The target is ribonuclease VapC from Acidimicrobiia: MNTVLADGNLLVALVVSEHVHHMEASKWFESSDTRLATCPITEGTLLRFLIREGQTADQALGVLNAIRSQEWHEFWPDELAYDQSMLKGVIGHRQVTDAYLVALARNRNGQLATFDRGLHLLHGEPVIWLKG

The starting antibody Fv (heavy chain HC and light chain LC, each numbered sequentially) is: VH: QVQLVESGGGVVQPGRSLRLSCAASGFSSKNPASHWVRQAPGKGLEWVAVMKNMSGKTDYVDSVKGRFTISRDNSKNTLYLQMNRLRAEDTAVYYCARFRGGTLAEIVRNYGYAMDVWGQGTTVTVSS VL: DIQMTQSPSSLSASVGDRVTITCRASQGISKYLGWYQQKPGKAPKRLIYAASNLDSGVPSRFSGSGSGTEFTLTISSVQPEDFVTYYCLQYYSTRQTFGGGTKVEIK

All structures and binding changes here are computed predictions, not measurements.

## Candidate 1

Q: Should I expect HC S28K+K30F to leave binding intact, or change it?

A: Expect a change, much for the worse. In CDR-H1, HC S28 hydrogen-bonds to the backbone of target E30, while HC K30 bonds to the backbone of target F29, S32 and T34. Phenylalanine cannot donate those bonds, which may explain the loss, but the model cannot place this candidate reliably.

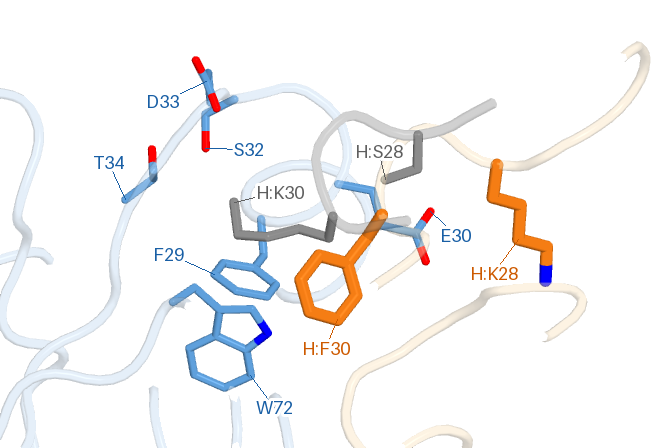
HC S28K+K30F near target F29, E30, S32 and T34, with old side chains gray, new ones orange and target residues blue. Each close-up shows one of several predicted models, with close polar atoms joined by dashes; the discussion ignores those that don't recur across predictions.

## Candidate 2

Q: True or false: HC I107N+Y113D weakens binding.

A: True, as predicted. In CDR-H3, HC I107 and Y113 both rest against target Q70, and the tyrosine hydrogen-bonds to it. The asparagine only grazes the target and the aspartate makes no lasting contact, so the hold on this loop probably loosens.

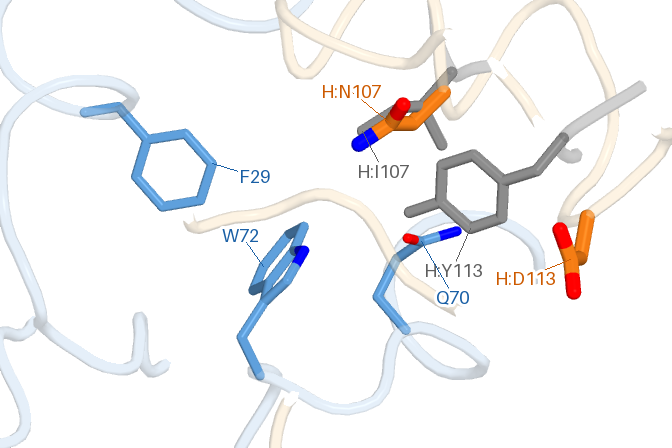
HC I107N+Y113D with target F29, Q70 and W72.

## Candidate 3

Q: Suppose HC M54L+S55V were introduced. What would happen to binding?

A: It is predicted to weaken. In CDR-H2, HC L54 keeps methionine's contact with target W72 but trades E71 for M1. HC V55 lacks the hydroxyl that bonds serine to target E71. Losing E71 is a plausible cause, though HC Y113 also releases target Q70.

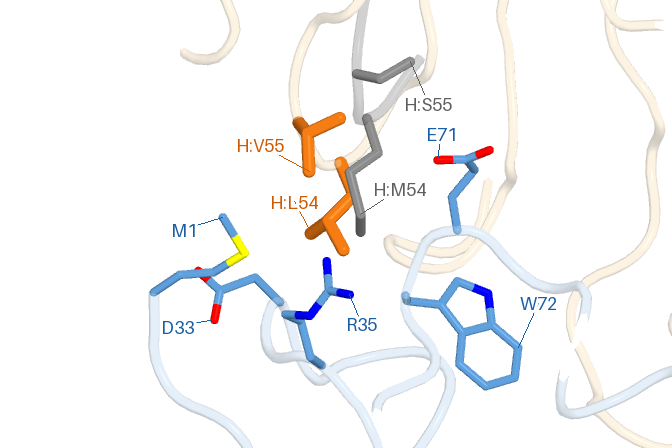
HC M54L+S55V with target M1, R35, E71 and W72.

## Candidate 4

Q: Should I prioritize HC S29G+L104Y when choosing which binders to make?

A: No, predicted binding falls. Glycine removes HC S29's hydrogen bond to the target S32 backbone. In CDR-H3, HC L104 sits among the hydrophobic target residues L14, V15, I67 and W72. Tyrosine reaches target F29 and L36 but loses W72, and its hydroxyl may suit this greasy pocket poorly.

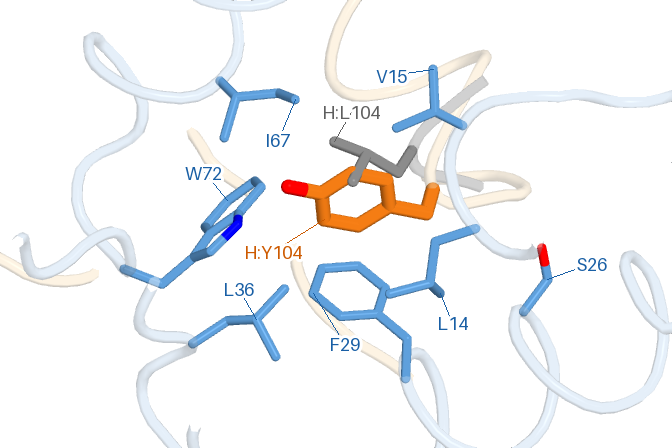
HC L104Y among target L14, V15, F29, L36, I67 and W72.

## Candidate 5

Q: Would HC G102Y+I107V preserve binding, or change it?

A: The model changes it for the worse. HC G102, in CDR-H3, only skims target F29 and E30, whereas tyrosine hydrogen-bonds to target Q70 and W72. HC V107 keeps target Q70 and adds A66. These gains do not explain the decline.

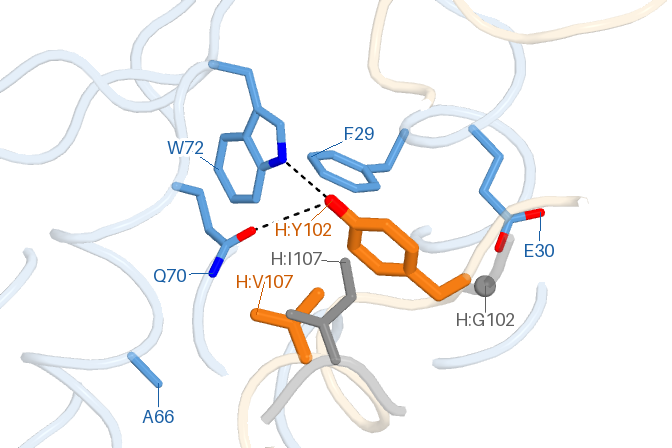
HC G102Y+I107V with target F29, E30, A66, Q70 and W72.

## Candidate 6

Q: True or false: HC S55R+G102D makes a weaker binder.

A: True, it is predicted to be much weaker. HC R55 still reaches target E71, but through a backbone hydrogen bond instead of serine's hydroxyl, and it brings positive charge near target R35. HC D102 brushes the acidic target E30. Repulsion at either site could contribute.

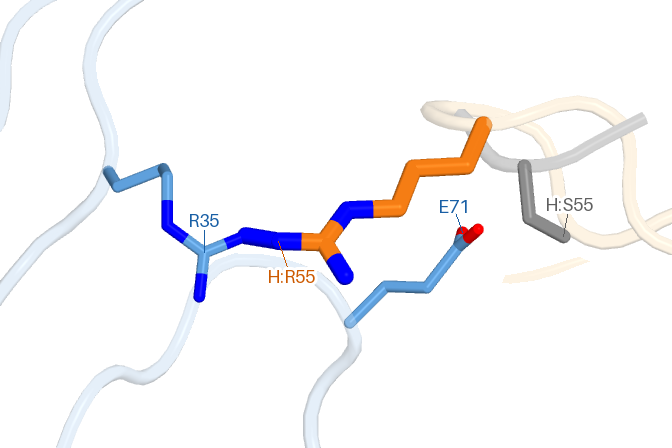
HC S55R with target R35 and E71.

## Candidate 7

Q: Suppose the binder carried HC S28H+Y113V. How would it fare?

A: Modelled binding drops sharply. HC H28 preserves serine's hydrogen bond to the target E30 backbone, but HC V113 loses tyrosine's bond and packing with target Q70. That echoes candidate 2, although neither pair isolates the tyrosine.

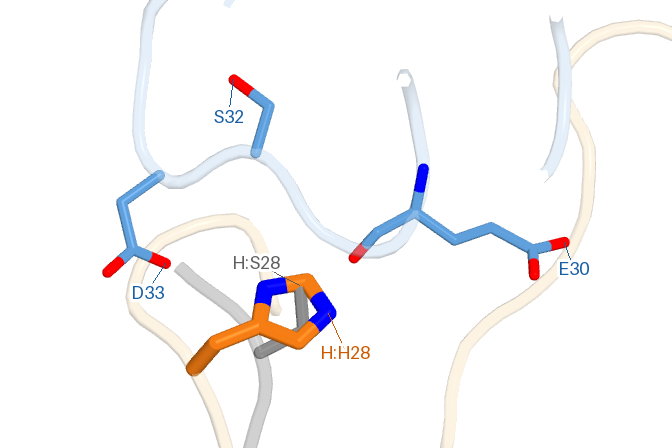
HC S28H with target E30, S32 and D33, the old binder overlaid on the new pose.

## Candidate 8

Q: Does HC G101A+L104F deserve priority?

A: No, predicted binding falls steeply. HC position 101, in CDR-H3, has no stable target contact either way. HC F104 keeps leucine's partners and adds target F29 and L36, but neighboring HC A105 loses its backbone hydrogen bond to target L14. The larger ring may push the loop out of position.

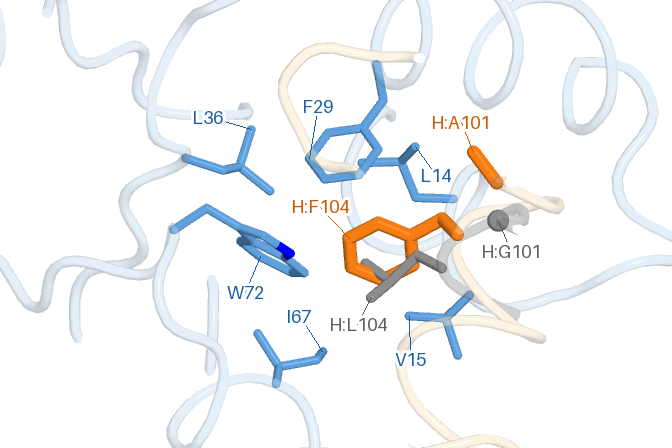
HC G101A+L104F with target L14, V15, F29, L36, I67 and W72.

## Candidate 9

Q: Should I expect HC N53E+S55N to leave binding intact?

A: No, expect it to become far worse. In CDR-H2, HC N53 grazes target E71, while glutamate makes no lasting contact and may be repelled by that acid. HC N55, though polar, fails to reproduce serine's hydrogen bond to target E71.

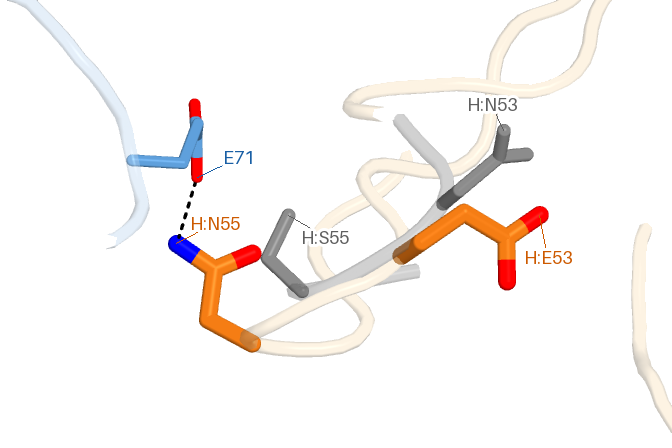
HC N53E+S55N with target E71.

## Candidate 10

Q: True or false: HC S29A+G102L weakens binding.

A: True, and by a large predicted margin. HC A29 still touches target D33 and gains a backbone bond to target E30, but serine's bond to target S32 disappears. HC L102 adds bulk while only skimming target E30, so it seems to offer little in return.

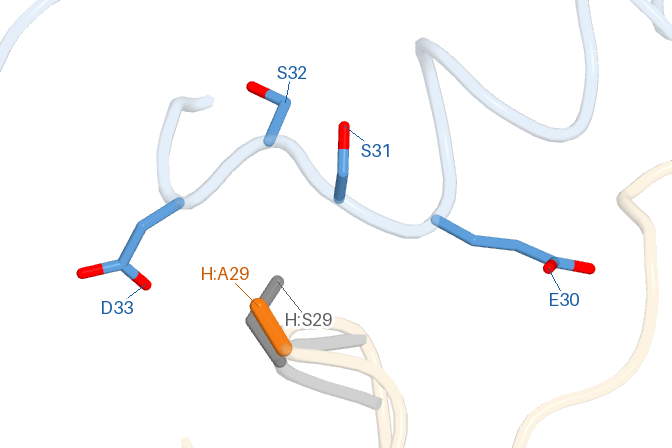
HC S29A with target E30, S31, S32 and D33.

## Candidate 11

Q: Suppose HC M54W+G101A were introduced. What would happen?

A: Binding is predicted to improve, and this becomes the baseline. HC W54 keeps methionine's contacts with target E71 and W72 and spreads across M1, D33, T34 and R35. HC A101 still has no stable contact. The broad indole ring on this patch is the likelier cause, though the mutations are not tested separately.

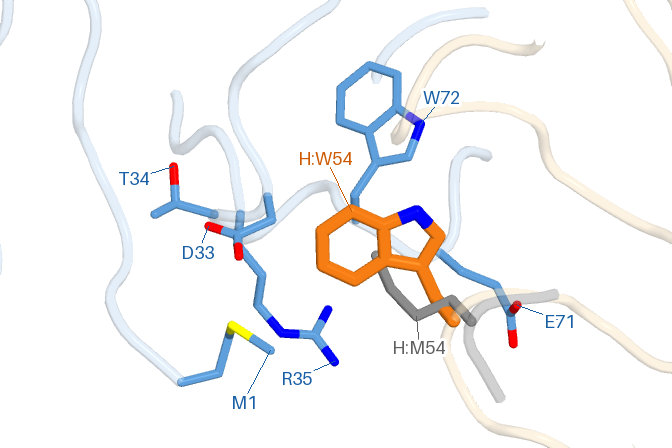
HC M54W with target M1, D33, T34, R35, E71 and W72.

## Candidate 12

Q: Should I prioritize adding HC S28T+P32T?

A: No, predicted binding falls far below the new baseline. HC position 28 shifts its contact from target E30 to S31, and HC T32 loses proline's light touch on target E71. HC S29 loses its bonds to target E30 and S32. Replacing the rigid proline may unsettle CDR-H1, and a new salt bridge from HC R100 to target E30 does not appear to compensate.

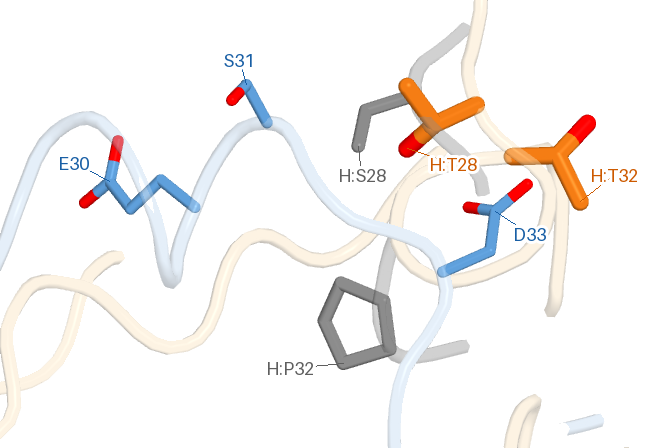
HC S28T+P32T with target E30, S31 and D33, the old binder overlaid on the new pose.

## Candidate 13

Q: Should I expect HC F99L+G102S to preserve binding, or change it?

A: Expect a change for the better, and both mutations join the baseline. In CDR-H3, HC position 99 makes no lasting target contact before or after, and HC S102 skims target F29 and E30 as glycine does.

The benefit may be indirect. HC S29 trades its bonds to target E30 for one to D33, HC S55 adds a backbone bond to target E71, and HC T103 settles against target E30, although HC K30 loses its bond to target F29.

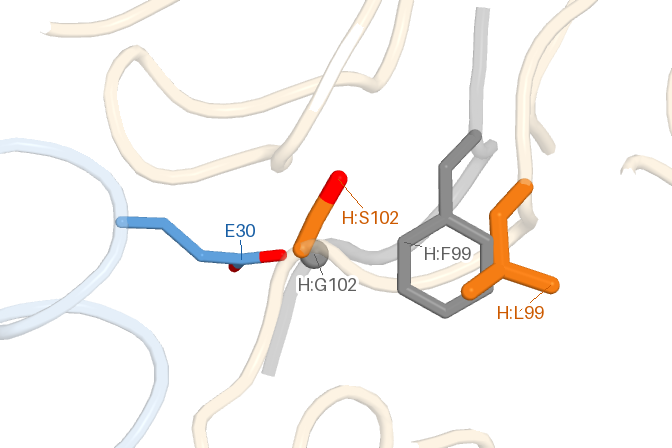
HC F99L+G102S with target E30.

## Candidate 14

Q: True or false: HC W54R+Y111R makes a weaker binder.

A: True, a much weaker one in the model. HC R54 forms a salt bridge with target D33 but gives up tryptophan's contacts with target T34 and R35. In CDR-H3, HC Y111 lies against target A66 and hydrogen-bonds to S69, whereas arginine only grazes target Q70. The salt bridge may be a poor substitute for a broad ring.

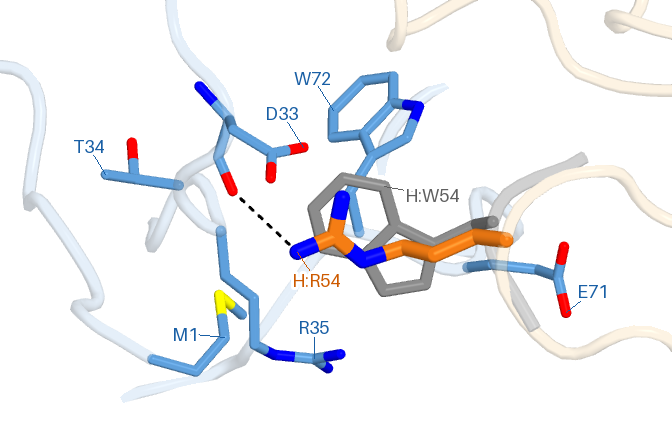
HC W54R with target M1, D33, T34, R35, E71 and W72.

## Candidate 15

Q: Suppose HC K30V+T103I were made. What would happen to binding?

A: It is predicted to weaken greatly. HC K30 lies against target F29 and W72 and bonds to the backbone of target S32 and T34, which valine's side chain cannot do. HC T103, in CDR-H3, contacts the polar target S26 and E30, which may suit isoleucine less. As in candidate 1, no reliable pose emerges, so the new contacts are unknown.

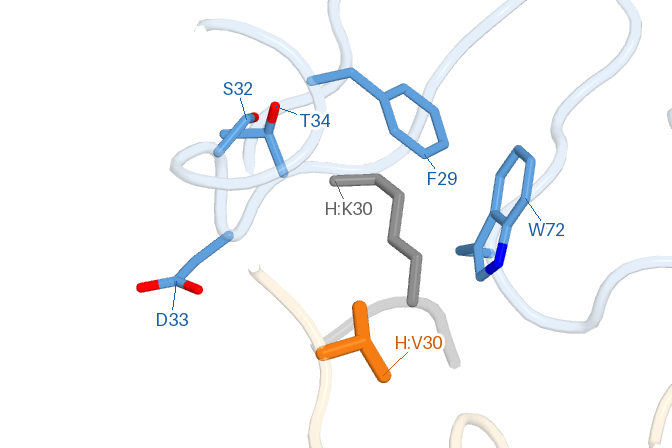
HC K30V with target F29, S32, T34 and W72, the variant overlaid on the earlier design's pose.

## Candidate 16

Q: Should I prioritize HC A101G+Y111G?

A: Yes, predicted binding rises, and this becomes the baseline. HC position 101 returns to glycine, still without stable contact. HC G111 gives up tyrosine's contacts with target A66 and S69, while HC K30 regains its bond to target F29.

The contacts do not readily explain the gain, though the glycines may let CDR-H3 settle better. The result also suggests that losing the tyrosine's contacts is not, alone, what hurts candidate 14.

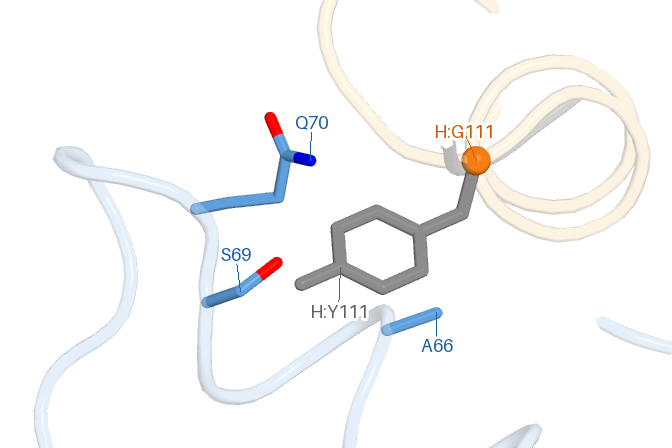
HC Y111G with target A66, S69 and Q70.

## Candidate 17

Q: Would HC L104W+V108L leave binding intact, or change it?

A: The prediction changes it, much for the worse. HC W104 keeps leucine's partners and adds target L11 and L36, but HC A105 loses its backbone bond to target L14, as in candidate 8. Further along CDR-H3, HC L108 keeps valine's contact with target A66 but loses V63. The larger side chains probably crowd the loop.

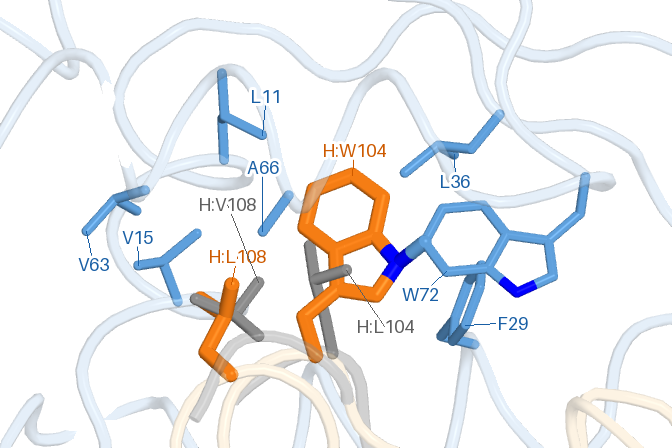
HC L104W+V108L with target L11, V15, F29, L36, V63, A66 and W72.

## What the target wants

The best design is candidate 16, carrying HC M54W+F99L+G102S+Y111G. It is predicted to bind far better than the start, with a confidently modelled interface.

Its sequence is: VH: QVQLVESGGGVVQPGRSLRLSCAASGFSSKNPASHWVRQAPGKGLEWVAVMKNWSGKTDYVDSVKGRFTISRDNSKNTLYLQMNRLRAEDTAVYYCARLRGSTLAEIVRNGGYAMDVWGQGTTVTVSS VL: DIQMTQSPSSLSASVGDRVTITCRASQGISKYLGWYQQKPGKAPKRLIYAASNLDSGVPSRFSGSGSGTEFTLTISSVQPEDFVTYYCLQYYSTRQTFGGGTKVEIK

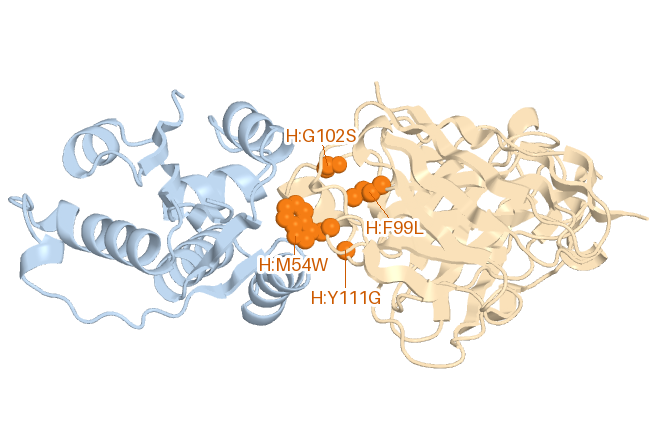
The final complex, with the target pale blue, the binder pale orange and side chains that differ from the start as orange spheres.

The HC carries this interface. Because every candidate pairs mutations, preferences at single positions are inferences.

In CDR-H1, the predictions favor hydrogen-bond donors for the target loop from S32 to T34: serine at HC position 29 and lysine at 30, whose long side chain also lies against target F29 and W72. They favor keeping HC S28 and P32 too.

In CDR-H2, they favor a broad aromatic at HC position 54, covering target R35, E71 and W72. Beside it, the small hydroxyl of HC S55 bonds to target E71, which HC K52 also contacts.

In CDR-H3, they favor leucine at HC position 104 for the hydrophobic pocket of target L14, V15, F29, I67 and W72, with HC A105 keeping its backbone bond to target L14. HC T103 meets target S26 and E30, while the aliphatic HC I107 and V108 cover target Q70, V63 and A66. Small residues suit HC positions 102 and 111, and the best design keeps HC Y113 and takes leucine at 99.

The predictions disfavor aromatics at HC position 104, bulk or negative charge at 102, arginine at 54 or 55, and replacing the donors at 29, 30 or 55. Extra contacts alone do not ensure better predicted binding.